The target is a DUF3081 domain-containing protein from Gammaproteobacteria.

Target sequence: MALHKYLSIFNRVIEHGERRNDKYHSHGLTAWHDFEGYTCFIGYRELTMTIYFHNKYTYDTPDRQTLTEFETLIDQLTNDKAFHG

Starting antibody Fv, numbered sequentially along each chain: VH: QVQLVQSGAEVKKPGSSVKVSCKASGGTVSSPSSSWVRQAPGQGLEWMGGIYLMTGTKNYAQKFQGRVTITADESTSTAYMELSSLRSEDTAVYYCARLLHDLDDDDYDSIKRKWIWGQGTTVTVSS VL: QSALTQPASVSASPGQSITISCTGTSSDIGRYDYVSWYQQHPGKAPKLLIFDVSKRPSGVSHRFSGSKSGNTASLTISGLQAEDEADYYCSSGASNFRLVFGTGTKVTVL

All structures here are computed, and each effect described comes from a model's assessment of the interface rather than from an experiment.

Round 1 changes heavy-chain Y to R at position 108, in CDR-H3, and ranks worse than the starting baseline. The tyrosine packs against the target's Y38, Y52 and F53 and hydrogen-bonds to the F53 backbone. With arginine the model cannot place the antibody reliably, perhaps because a flexible, charged chain suits this aromatic cluster poorly.

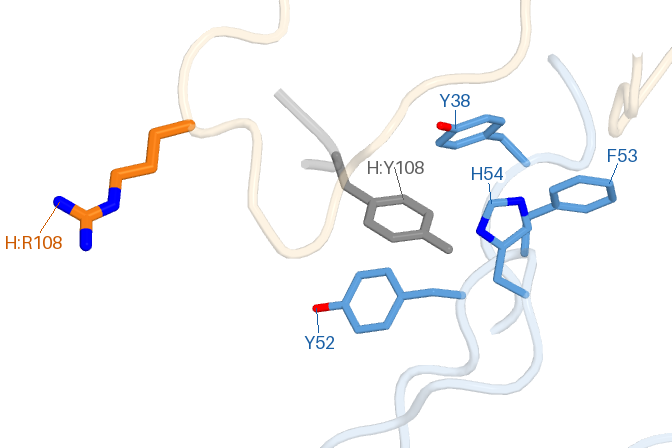
Heavy-chain Y (gray) to R (orange) at position 108, overlaid on the earlier pose, with target Y38, Y52, F53 and H54 in blue. Only one of the repeated predictions is pictured each time, with dashes for its possible hydrogen bonds; the text counts only contacts that most of the models share.

In round 2, light-chain Y to L at position 32 is predicted to weaken binding. This CDR-L1 tyrosine hydrogen-bonds to target D22 and rests against D22 and F35. Leucine offers neither hydroxyl nor ring, and the pose becomes uncertain.

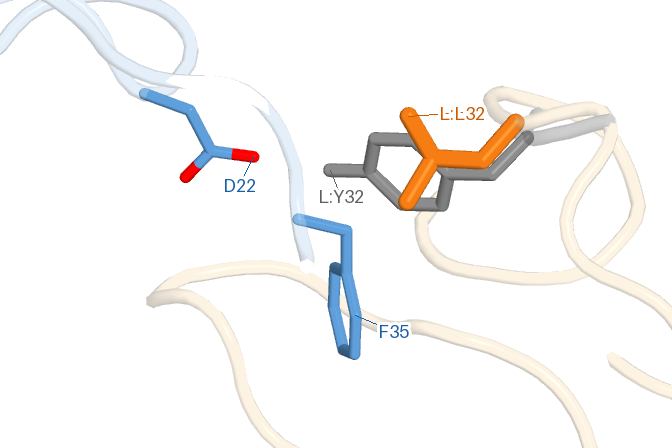
Light-chain Y to L at position 32, with target D22 and F35.

Round 3 combines heavy-chain S to G at position 30 with light-chain Y to K at position 32, and the calculation disfavors the pair. The serine lies against target F53. Lysine could in principle pair with target D22, but no dependable pose emerges. Losing the tyrosine again is a plausible cause, though the glycine may contribute.

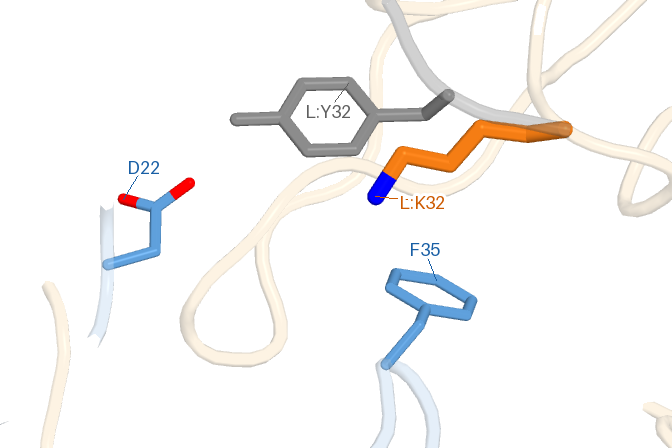
Light-chain Y to K at position 32, with target D22 and F35.

Round 4 makes two heavy-chain mutations, S to R at position 31 and T to D at position 57, for a predicted loss. The serine only grazes target F53 and the threonine has no consistent contact, so the old contacts do not explain why the variant lacks a clear pose.

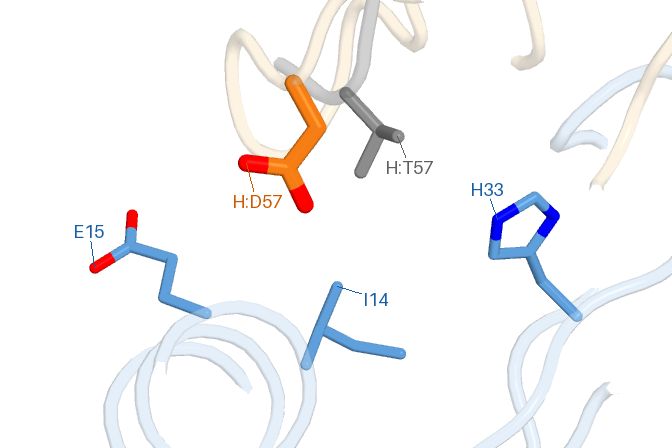
Heavy-chain T to D at position 57, overlaid on the earlier pose, with target I14, E15 and H33.

With heavy-chain T to E at position 55 in round 5, predicted binding is weaker. This CDR-H2 threonine packs on F10 in a target helix. The mutant's placement is unresolved, but a longer, charged side chain is probably unwelcome against that nonpolar ring.

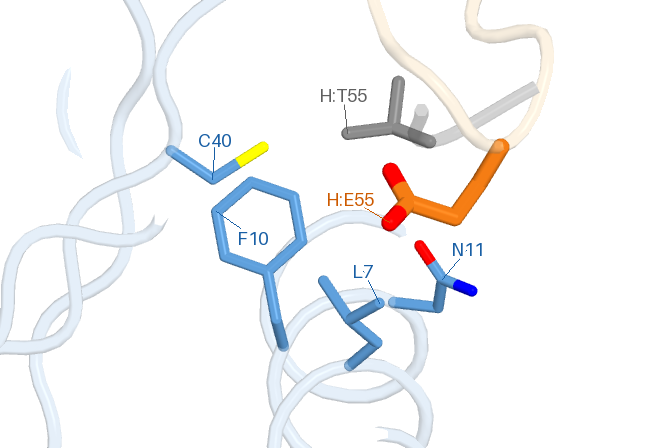
Heavy-chain T to E at position 55, with target L7, F10, N11 and C40.

Round 6, heavy-chain Y to E at position 52, ranks worse. The tyrosine lies along target H33, F35, E36 and G37 and hydrogen-bonds to the F35 backbone. Glutamate yields no trustworthy pose, possibly because it brings negative charge to a stretch already carrying the target's D34 and E36.

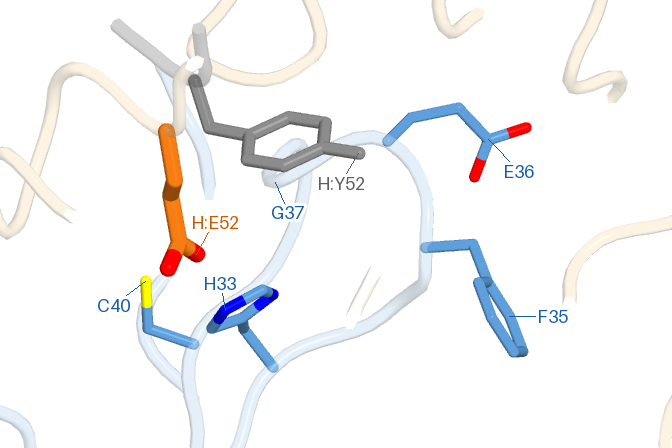
Heavy-chain Y to E at position 52, overlaid on the earlier pose, with target H33, F35, E36, G37 and C40.

Round 7 tries light-chain G to N at position 93 and gives a predicted loss. This CDR-L3 glycine just brushes target F35, and the mutant cannot be positioned with confidence. There may be little room for a side chain, or the loop may need glycine's flexibility.

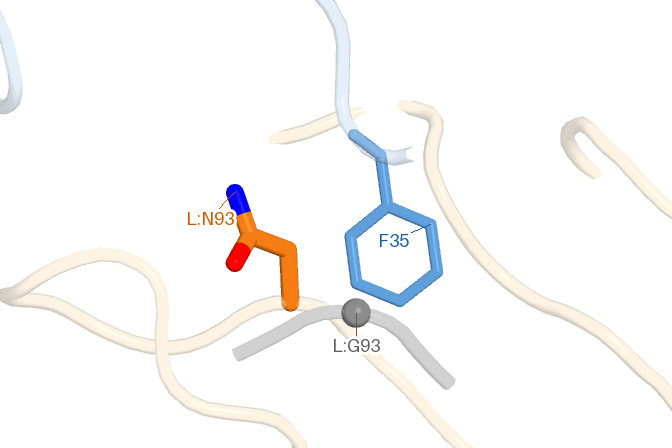
Light-chain G to N at position 93, with target F35.

In round 8, light-chain Y to M at position 34 and N to S at position 96 are together predicted to weaken binding. The tyrosine packs on target F35 and E36 and hydrogen-bonds to E36, while the asparagine hydrogen-bonds to target R19. Methionine has no hydroxyl and serine has less reach, so either could underlie the uncertain pose.

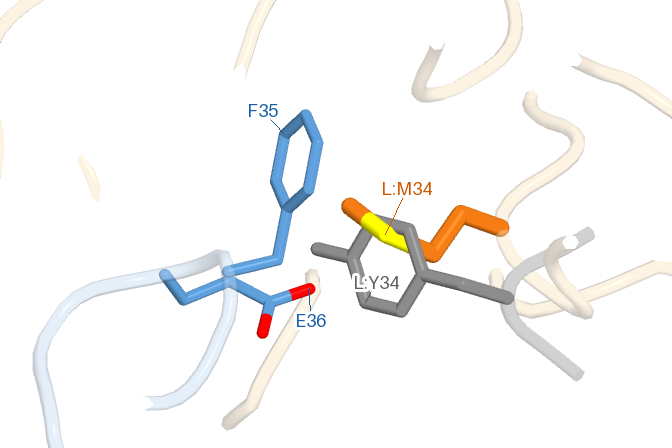
Light-chain Y to M at position 34, with target F35 and E36.

Round 9 pairs heavy-chain L to P at position 103 with Y to F at position 108, and predicted binding is about unchanged. Proline nearly gives up the leucine's contact with target H54. Phenylalanine packs on target Y38 and H54, without the tyrosine's backbone hydrogen bond, while new hydrogen bonds form elsewhere. Alongside round 1, this suggests the ring matters more than the hydroxyl. The baseline stays.

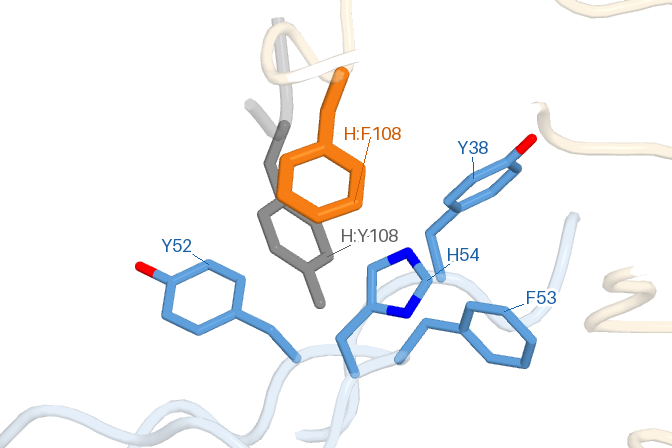
Heavy-chain Y to F at position 108, with target Y38, Y52, F53 and H54.

Round 10 changes light-chain Y to W at position 34, which the calculation disfavors, leaving no settled pose. Tryptophan is aromatic but bulkier, and lacks the hydroxyl for target E36. Taken with the methionine variant, this hints that the site wants tyrosine's particular shape and hydrogen bond.

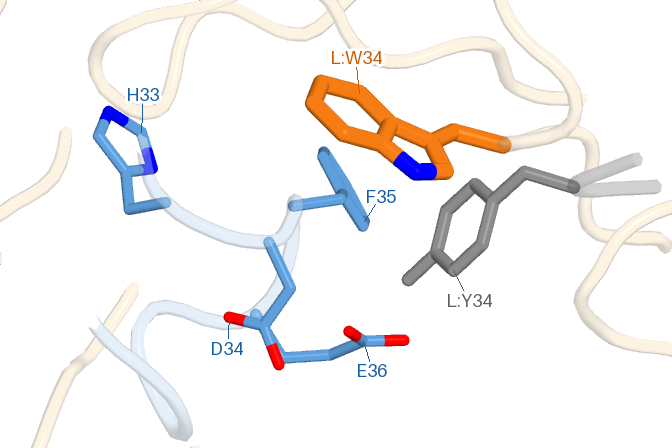
Light-chain Y to W at position 34, with target H33, D34, F35 and E36.

Heavy-chain P to L at position 32 ranks worse in round 11. The proline sits against target Y38 and F53, whereas the leucine variant has no reliable placement. Both are nonpolar, so proline's compactness or its stiffening of CDR-H1 is likely what counts.

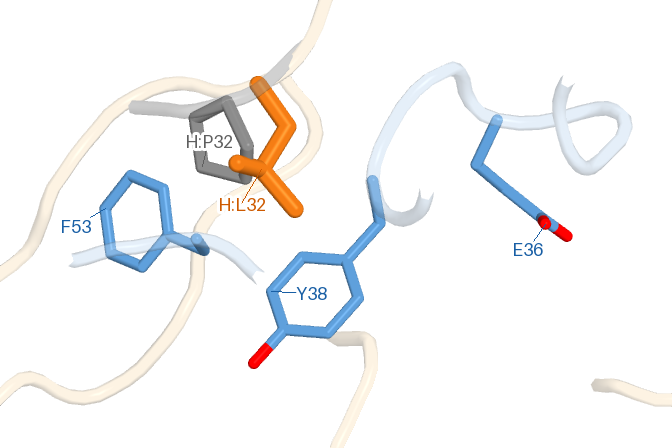
Heavy-chain P to L at position 32, with target E36, Y38 and F53.

For round 12, heavy-chain L to E at position 99, predicted binding is weaker. The leucine packs on target E36 and Y38. The new pose is uncertain, but a carboxylate beside E36 would be expected to repel it.

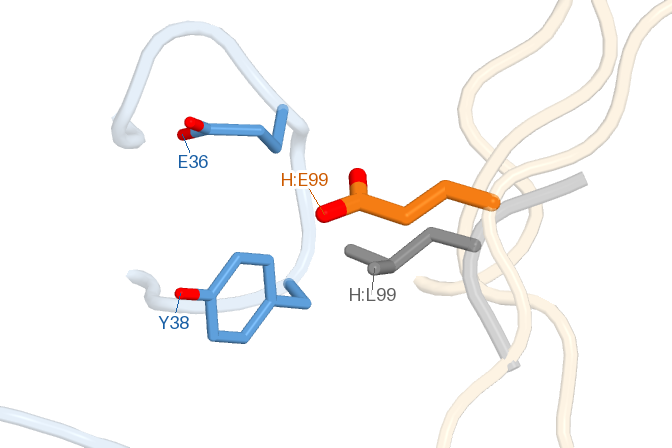
Heavy-chain L to E at position 99, with target E36 and Y38.

Round 13 changes heavy-chain L to Y at position 53 and brings a large predicted gain, making it the new baseline. The leucine packs on target F53, yet the tyrosine has no persistent target contact. Heavy-chain P32 now reaches target G37 and heavy-chain M54 reaches target T39, while CDR-H3 loses contacts with target Y52, H54 and K56. The effect may be indirect, through how the loops settle, but the contacts do not explain its size.

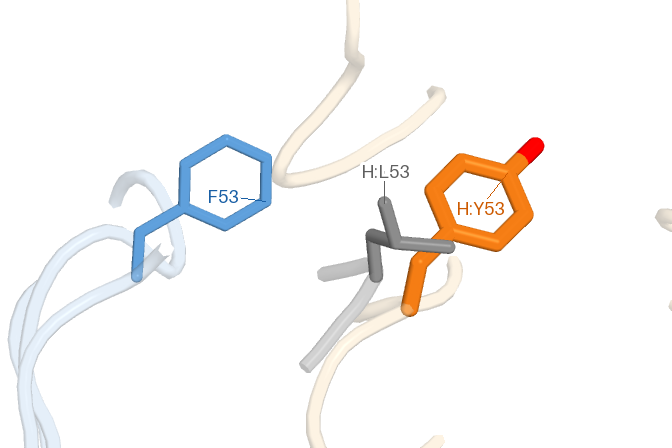
Heavy-chain L to Y at position 53, with target F53.

In round 14, light-chain F to N at position 97 is predicted to strengthen binding and is carried forward. The phenylalanine packs against target D22, Y24, H33 and F35. Asparagine still touches H33 and F35, and adds hydrogen bonds to the H33 side chain and the backbone of H33 and D34. An amide apparently suits these polar groups better than a ring does.

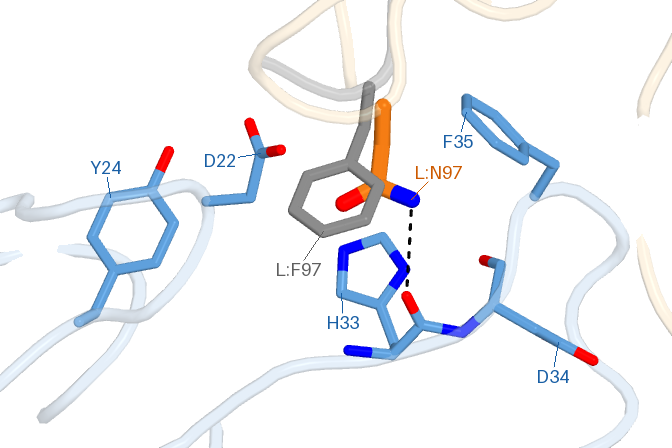
Light-chain F to N at position 97, with target D22, Y24, H33, D34 and F35.

Round 15 makes heavy-chain D to N at position 102 and D to E at position 106, and ranks level with the baseline, which stays. Neither residue at 102 holds on to the target. The aspartate at 106, again paired with target K56 in the current baseline, gives way to a glutamate that makes the same salt bridge.

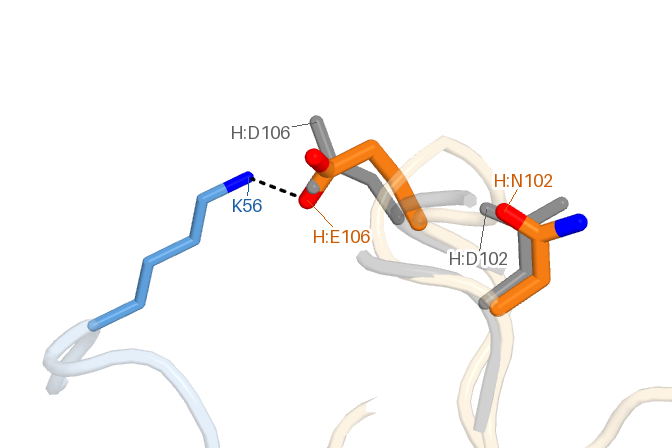
Heavy-chain D to E at position 106 and D to N at position 102, with target K56.

Round 16 combines heavy-chain Y to Q at position 52 with I to P at position 111, and the calculation favors it, so both enter the baseline. Glutamine gives up the tyrosine's packing on target F35 and E36, but keeps the F35 backbone hydrogen bond and adds bonds to H33 and the D34 backbone. Proline packs on target Y38, where isoleucine had no lasting contact. Either may drive the gain. Position 52 evidently can do without a ring, and unlike the glutamate of round 6, a neutral amide can donate hydrogen bonds to backbone carbonyls.

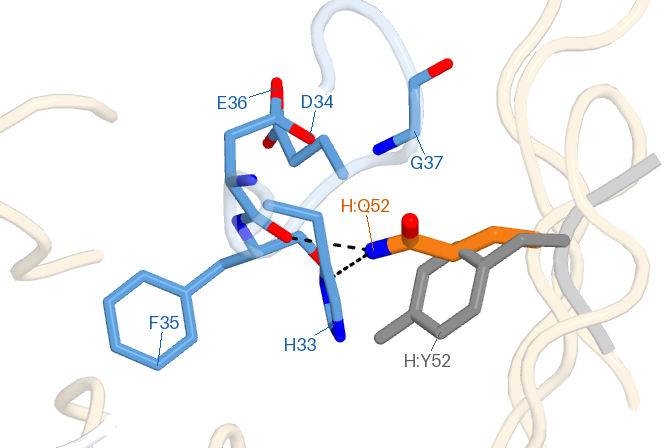
Heavy-chain Y to Q at position 52, with target H33, D34, F35, E36 and G37.

Round 17 brings heavy-chain T to V at position 57 and light-chain R to T at position 98; predicted binding is stronger, and both are kept. Valine packs on target H33, as the threonine now does, and position 98 only skims target F35 before and after. A nonpolar residue at 57 may fit better, consistent with the aspartate variant in round 4, but the contacts change too little to credit either mutation.

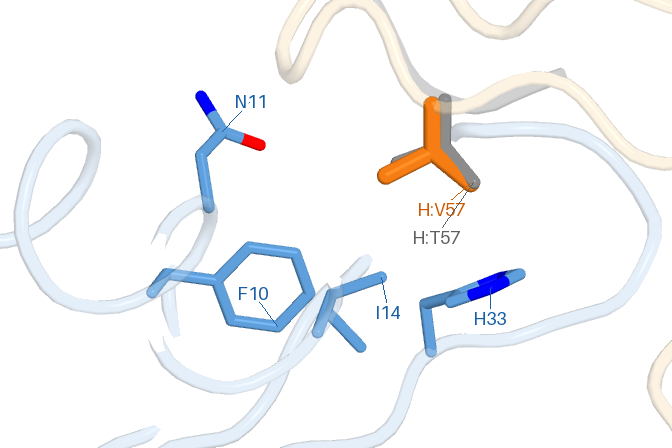
Heavy-chain T to V at position 57, with target F10, N11, I14 and H33.

Round 18, light-chain N to P at position 97, ranks worse and is dropped. Proline packs on target H33 and F35 but loses the asparagine's hydrogen bonds to the H33 and D34 backbone. Light-chain S95 also takes over target R19 from light-chain N96, and heavy-chain Q52 loses its bond to target H33. As with phenylalanine, packing alone seems to be worth less here than hydrogen bonding.

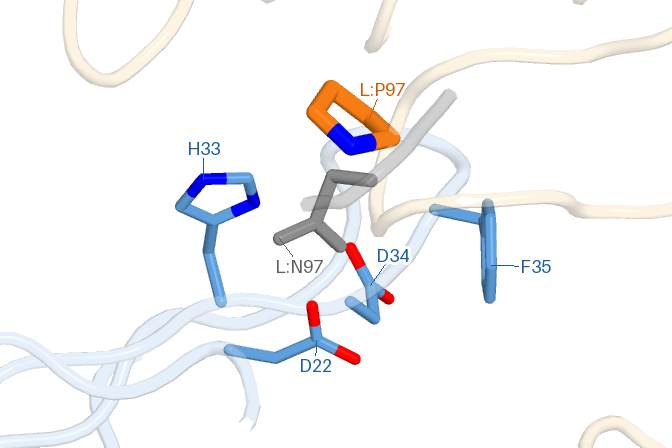
Light-chain N to P at position 97, with target D22, H33, D34 and F35.

The best design overall comes from round 17. It carries heavy-chain Q52, Y53, V57 and P111 and light-chain N97 and T98, has a confidently modelled interface, and ranks far better than the start.

Final sequence: VH: QVQLVQSGAEVKKPGSSVKVSCKASGGTVSSPSSSWVRQAPGQGLEWMGGIQYMTGVKNYAQKFQGRVTITADESTSTAYMELSSLRSEDTAVYYCARLLHDLDDDDYDSPKRKWIWGQGTTVTVSS VL: QSALTQPASVSASPGQSITISCTGTSSDIGRYDYVSWYQQHPGKAPKLLIFDVSKRPSGVSHRFSGSKSGNTASLTISGLQAEDEADYYCSSGASNNTLVFGTGTKVTVL

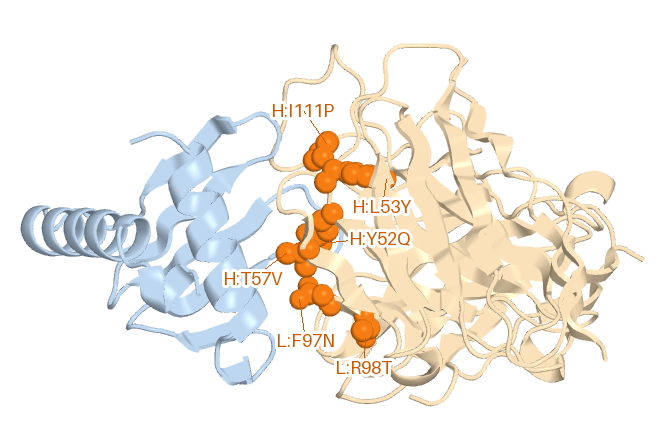
The final complex, with the target pale blue, the binder pale orange and side chains that differ from the start as orange spheres.

The predictions favor a binder that grips the target's H33 to Y38 stretch with both chains. Neutral amides at heavy-chain 52 and light-chain 97 hydrogen-bond to its backbone, while light-chain Y34 and heavy-chain R113 engage target E36. Light-chain R31 and Y32 hold target D22, and light-chain N96 reaches target R19.

The target's Y38 and F53 appear to want rings and nonpolar packing, supplied by heavy-chain P32, L99, H101, P111 and an aromatic residue at 108. Heavy-chain M54 and T55 cover the patch around target L7, F10 and C40. Tyrosine is favored at heavy-chain 53 despite having no steady contact.

The calculations argue against glutamate at heavy-chain 52, 55 or 99, arginine at heavy-chain 108, and proline at light-chain 97. They also disfavor enlarging heavy-chain P32 or light-chain G93, and every tested replacement of light-chain Y32 or Y34.